The target is UPF0297 protein AMS66_01440: MDSMDKTVKFNVKADEQEASSKEILLTVYDALVDKEYNPINQIVGYLISGDPAYIPRHNNARSLVRKKERDELIEELVRSYLANHR

The starting design is a 67-residue minibinder: SAKAEVIKMFREAGERIVEETAARAAAGEGEDKPDAVPPMTQRQVDRFLARISRFLDENPEIILANQ

Predicted starting complex, target first:
Amino acid sequence: MDSMDKTVKFNVKADEQEASSKEILLTVYDALVDKEYNPINQIVGYLISGDPAYIPRHNNARSLVRKKERDELIEELVRSYLANHR
Amino acid sequence: SAKAEVIKMFREAGERIVEETAARAAAGEGEDKPDAVPPMTQRQVDRFLARISRFLDENPEIILANQ
Repeated sequence: MDSMDKTVKFNVKADEQEASSKEILLTVYDALVDKEYNPINQIVGYLISGDPAYIPRHNNARSLVRKKERDELIEELVRSYLANHR
Repeated sequence: SAKAEVIKMFREAGERIVEETAARAAAGEGEDKPDAVPPMTQRQVDRFLARISRFLDENPEIILANQ
């Protein structure tokens, strides 16, 4: 039984109390939608440039996106894309 | 191939951003967002695509898992 069925999609293992790359990207995506940006353009723009200006501060998204190396976020995007597109 | 499809997706997004930020700069408009972002260059996109390609080469299981 999940402790938090998914308000924030956490089932953080007891030994790892930090957000995963997937959780970070989903939170950042939602923040971008809330601020009426195109989430894909802004996320990809950040990943290409490293410029945090692409990411709003809403929902702490800017701080969250910086918790992982861009390579880790890129990896998660690639894995998710392929899982959903064959 | 799956690798080519991933590269294409990122390339298309990156090139769109290059065009959008260049058009904004050429028109003298710099801030449609809360924070201004500098114009993105094709060199940045190409470097990023090389990074993606390298990642896929180093993690072939990702492509194989989608077959």

The site is mostly helical. Target V44, G45, L47, I48, A53 and Y54 form one largely nonpolar stretch, and I74, L77, V78, Y81 and L82 form another. Around them lie the target's polar N41 and Q42 and charged R62, R70, D71, E75, R79 and R86. The binder covers this surface with two helices, the loop between them and a C-terminal tail.

All structures and outcomes here are computed, with each verdict coming from a prediction of the interface rather than an experiment. Each trial is compared with the baseline, the best design up to that point.

Trial 1 combines A2L in the binder's first helix with V45T in its second. A2 only grazes target L82, and V45 only grazes target I48. The result is a large predicted loss. The variant cannot be placed reliably, so there are no new contacts to read. Threonine is more polar than valine and might disturb the binder's own packing, but either mutation could be responsible.

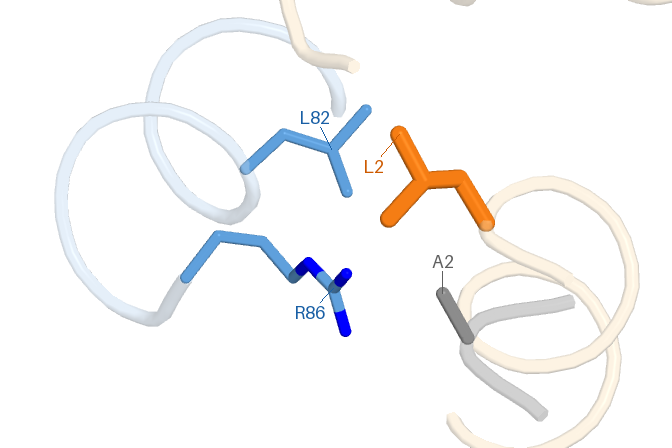
A2L near target L82 and R86, with the old side chain gray, the new one orange and target residues blue. Each close-up shows one of several predicted models, with close polar atoms joined by dashes; the text goes by what most predictions agree on, which may be fewer bonds.

Trial 2 makes I17V and D32G. I17, in the first helix, rests against target N41 and V44, while loop residue D32 has no lasting partner. The pair is expected to enhance affinity and becomes the baseline. V17 meets target N41, G45 and Y54, and binder N66 gains a backbone hydrogen bond to target R86. A smaller side chain may let the helix settle closer, or glycine may relax the loop.

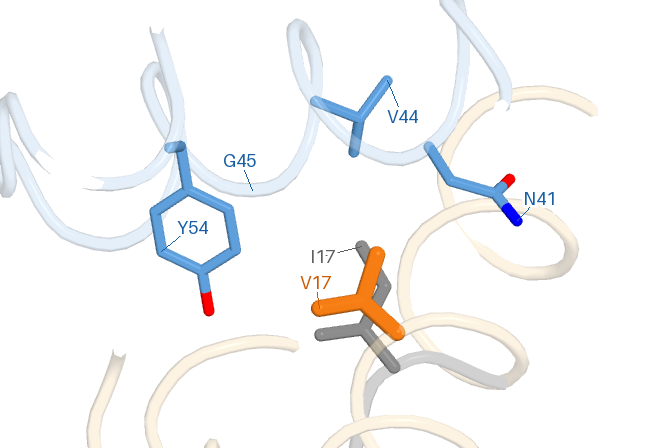
I17V with target N41, V44, G45 and Y54.

Trial 3 alters the tail with I62F and N66M. I62 lies against target E75 and R79; N66 touches target L82 and R86 and makes that backbone hydrogen bond. The modelled interface deteriorates. F62 keeps its partners and adds target L82, but M66 retains only L82. The added nonpolar contact may not repay the lost link to R86.

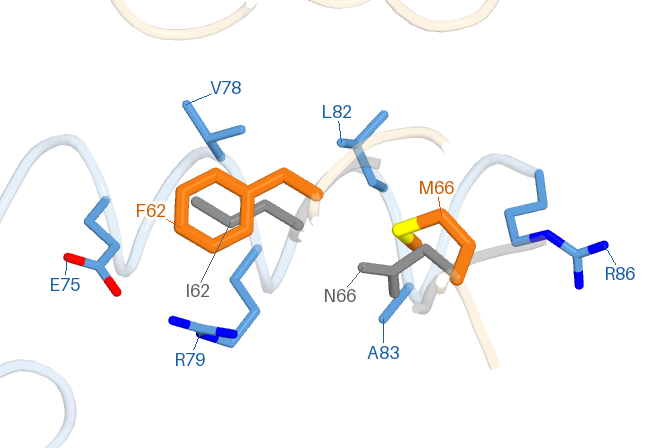
I62F and N66M with target E75, V78, R79, L82, A83 and R86.

Trial 4 pairs V6R with L56F. V6, in the first helix, nestles among target V78, Y81 and L82, and L56, in the second, brushes V78. This is predicted to be very harmful, and no dependable binding arrangement emerges. Burying a long, charged arginine in a hydrophobic patch is a likely cost, although the bulkier F56 may contribute.

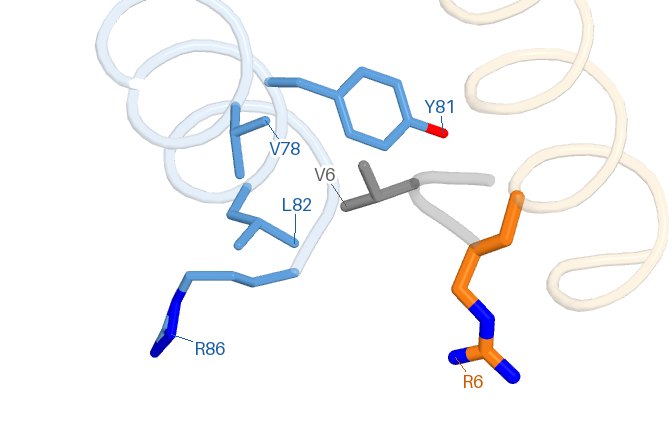
V6R, overlaid on the earlier design's pose, with target V78, Y81, L82 and R86.

Trial 5 tests M40Y and I62L. From the central loop, M40 reaches target G45, I48 and Y54, while I62 leans on target E75 and R79. Affinity is expected to fall sharply. The binder's position becomes uncertain. Flexible methionine can follow the surface over a glycine where a rigid ring may not fit, and leucine's different branching could also matter.

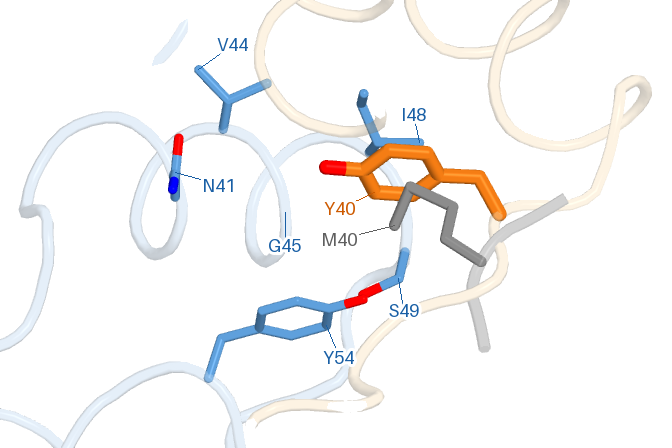
M40Y among target V44, G45, I48, S49 and Y54.

Trial 6 makes Q44M and I62T. Q44, in the second helix, skims target I48 and S49, and I62 again starts against target E75 and R79. A predicted loss follows. M44 settles on S49, but T62 only brushes target V78, R79 and L82, and binder N66 stops packing against target R86. Small, polar threonine plausibly loosens the tail.

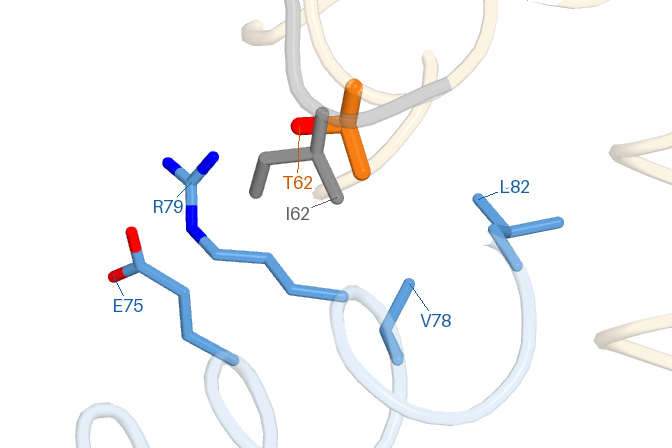
I62T with target E75, V78, R79 and L82.

Trial 7 combines V6F with D35V. V6 occupies the patch formed by target V78, Y81 and L82, and loop residue D35 forms a salt bridge with target R62. The modelled interface deteriorates badly, leaving no trustworthy placement. Valine cannot keep the salt bridge, and phenylalanine may overfill the patch. Limited room at position 6 would also fit trial 4, though neither trial isolates it.

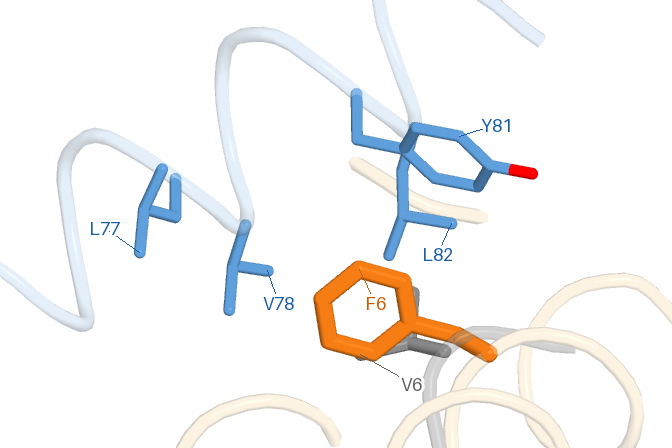
V6F with target L77, V78, Y81 and L82.

Trial 8 introduces V17Y and I63F. V17 contacts target N41, G45 and Y54, while I63 in the tail lightly touches target L82. The mutations are expected to reduce affinity greatly, and the complex has no well-defined geometry. Position 17 faces a glycine, where helices can approach closely, so tyrosine may wedge them apart. The share due to F63 is unknown.

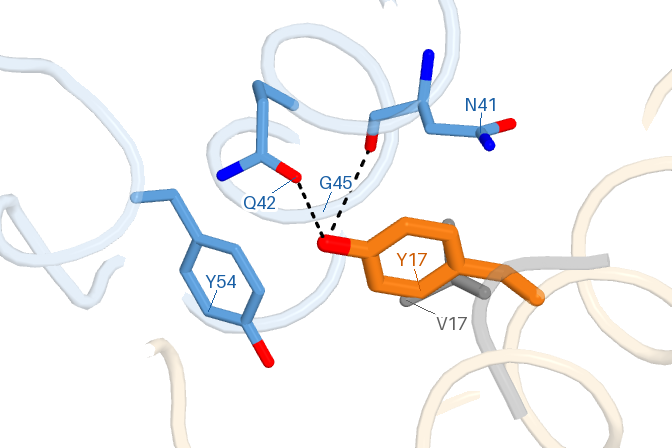
V17Y with target N41, Q42, G45 and Y54.

Trial 9 makes M9L and R51G. M9, in the first helix, lies on target Y81. R51, in the second, forms a salt bridge with target D71 but sits near the positive target R70. The pair is predicted to be harmless, with no gain, so the baseline stays. L9 still touches Y81, G51 has no stable contact, and binder N66 loses its backbone hydrogen bond to target R86. Removing an attraction together with a repulsion may roughly cancel.

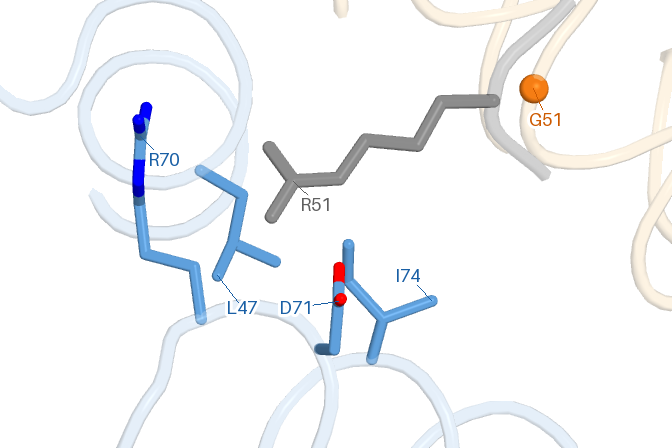
R51G with target L47, R70, D71 and I74.

Trial 10 tries R51K and F55Y in the second helix. R51 sits by target R70 and D71, and F55 rests on target E75. Predicted affinity is essentially unchanged, and neither mutation is kept. K51 preserves the salt bridge without the close approach to R70, while Y55 keeps its packing and adds a hydrogen bond to E75. These exposed polar interactions may earn little because water competes for them.

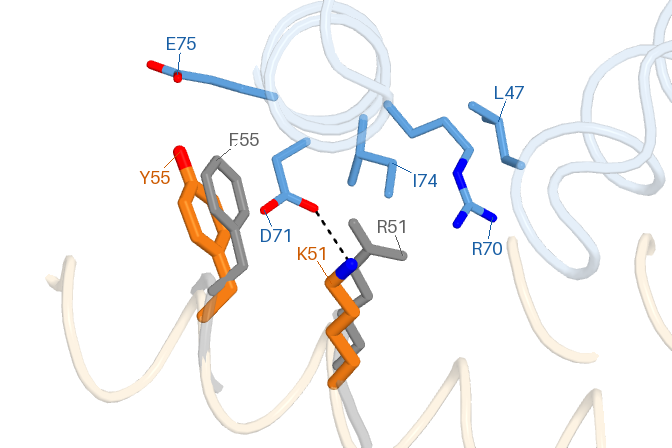
R51K and F55Y with target L47, R70, D71, I74 and E75.

Trial 11 pairs A13L with V45W. A13, in the first helix, touches target V44, and V45 has marginal contact with target I48. The predicted loss is large. With no reliable complex, contacts cannot tell us which mutation is responsible. Both add bulk, which could crowd either the interface or the binder's own fold.

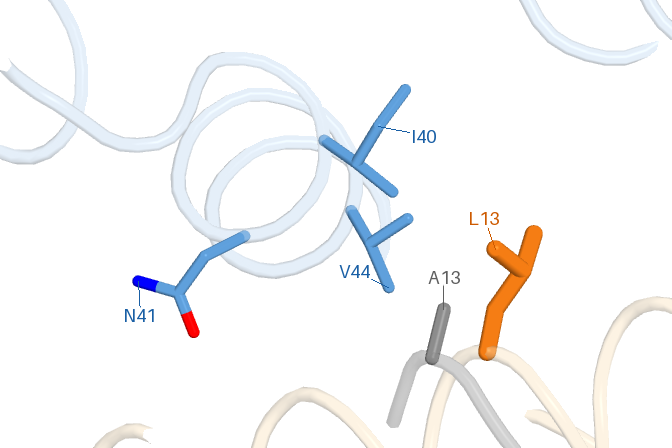
A13L with target I40, N41 and V44.

Trial 12 takes A13L again, now with A36P. A13 faces target V44, and loop residue A36 grazes target A53. The modelled interface improves, and both mutations join the baseline. L13 and P36 keep the same partners as the alanines. Leucine may cover V44 more fully, and proline may stiffen the loop. Since leucine is accommodated here, V45W becomes the likelier cause of the loss in trial 11.

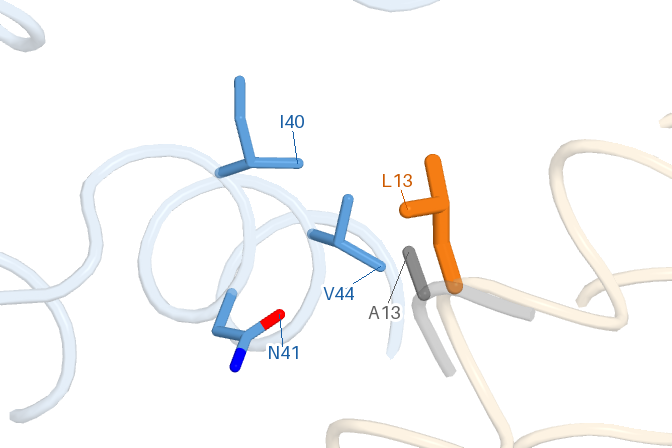
A13L beside target I40, N41 and V44.

Trial 13 makes L13Y and N66E. In this baseline L13 rests on target V44 and N66 on target L82. The combination is predicted to be strongly harmful. Yet Y13 reaches target I40 as well as V44, and E66 trades L82 for packing and a salt bridge with target R86. These contacts do not explain the loss, and they show that added interactions need not improve a design.

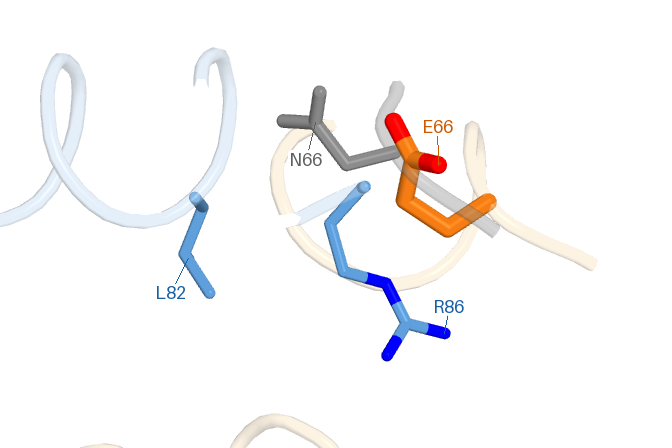
N66E with target L82 and R86, the old binder overlaid on the new pose.

Trial 14 changes the first helix with A2N and E12K. A2 scarcely reaches target L82, and E12 has no persistent target contact. This gives a predicted gain, and both are carried forward. N2 now packs against L82, while K12 remains free of the target. Elsewhere, binder F10, I62 and I63 gain contacts with target L77, V78 and L82, respectively. The binder seems to sit more snugly, though neither mutation can be credited alone.

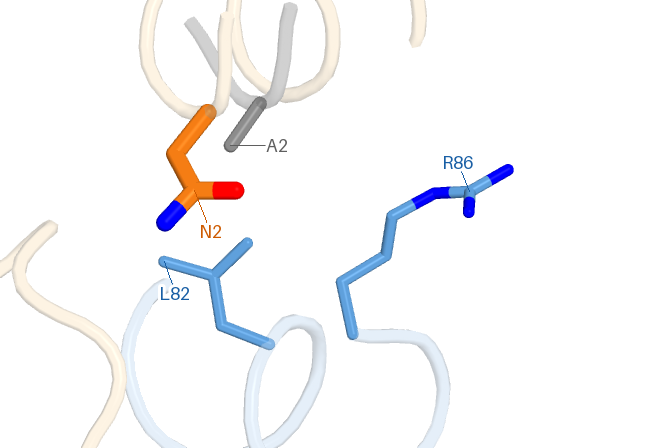
A2N with target L82 and R86.

Trial 15 tests V17M and E20Q in the same helix. V17 now touches target N41, V44 and G45, and E20 both lies against N41 and hydrogen-bonds to it. The pair is expected to reduce affinity. M17 adds target Y54, as does binder P38, while Q20 keeps only the hydrogen bond. Binder F10 and D35 lose their packing with target L77 and A53, respectively, and binder R24 loses a hydrogen bond to target Q42. The longer methionine may shift the binder at the expense of these contacts.

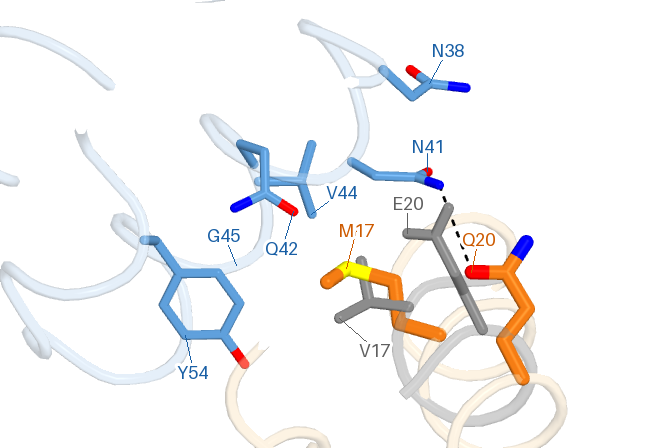
V17M and E20Q with target N38, N41, Q42, V44, G45 and Y54.

Trial 16 combines Q44M with I62P. Q44 lightly touches target I48 and S49, while I62 lies across target E75, V78 and R79. The modelled interface deteriorates severely, and the binder finds no convincing placement. Proline restricts the backbone and lacks isoleucine's reach, so it may pull the tail away. The milder loss in trial 6, which shares Q44M, supports this reading, although the baseline differs.

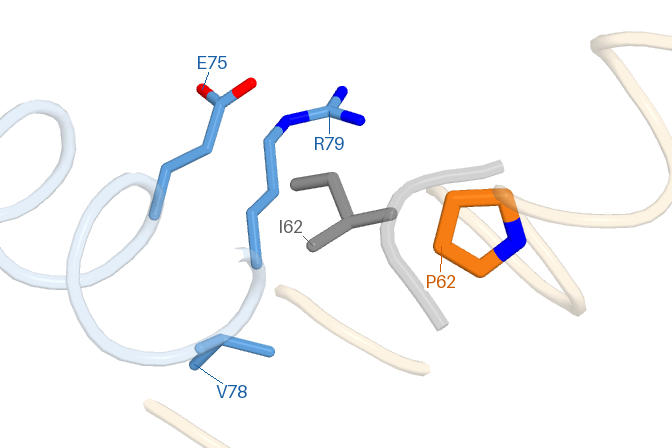
I62P, overlaid on the earlier design's pose, with target E75, V78 and R79.

The best design overall is the variant from trial 14, carrying A2N, E12K, A13L, I17V, D32G and A36P. It shows a large predicted gain over the start, and its interface is modelled with confidence.

Its sequence is: SNKAEVIKMFRKLGERVVEETAARAAAGEGEGKPDPVPPMTQRQVDRFLARISRFLDENPEIILANQ

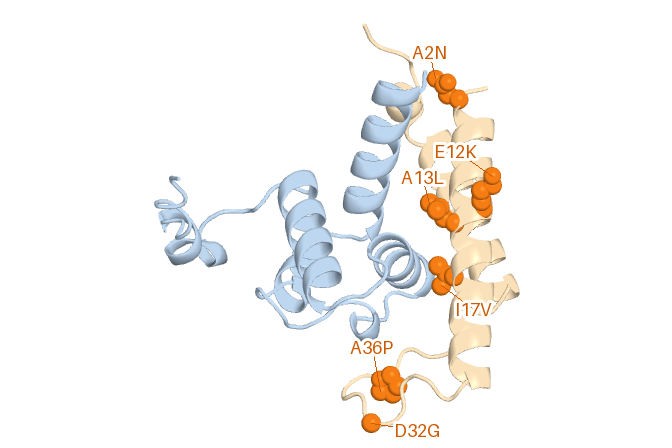
The final complex, with the target pale blue, the binder pale orange and side chains that differ from the start as orange spheres.

For this target, the predictions favor a hydrophobic face with carefully sized side chains. In the binder's first helix, V6 meets target V78 and L82, M9 meets Y81, F10 meets I74 and L77, L13 covers V44, and compact V17 fits by G45. In the central loop, binder V37 and flexible M40 cover target G45, I48, A53 and Y54. Binder F48 and I52 extend the nonpolar face around target I74, and in the tail I62 lies on target E75, V78 and R79, with I63 on L82.

At the rim, the favored design places binder R16 and E20 in hydrogen bonds with target N41, binder R24 with target Q42, and acidic binder D35 opposite target R62. Binder position 51 appears tolerant, and position 55 accepts phenylalanine or tyrosine.

Because the mutations come in pairs, the warnings are inferences. The predictions argue against charge or bulk at binder position 6, tyrosine at 13 or 40, and side chains larger than valine at 17. They also favor leaving binder V45 and I62 in place, since every variant that replaces either shows a predicted loss.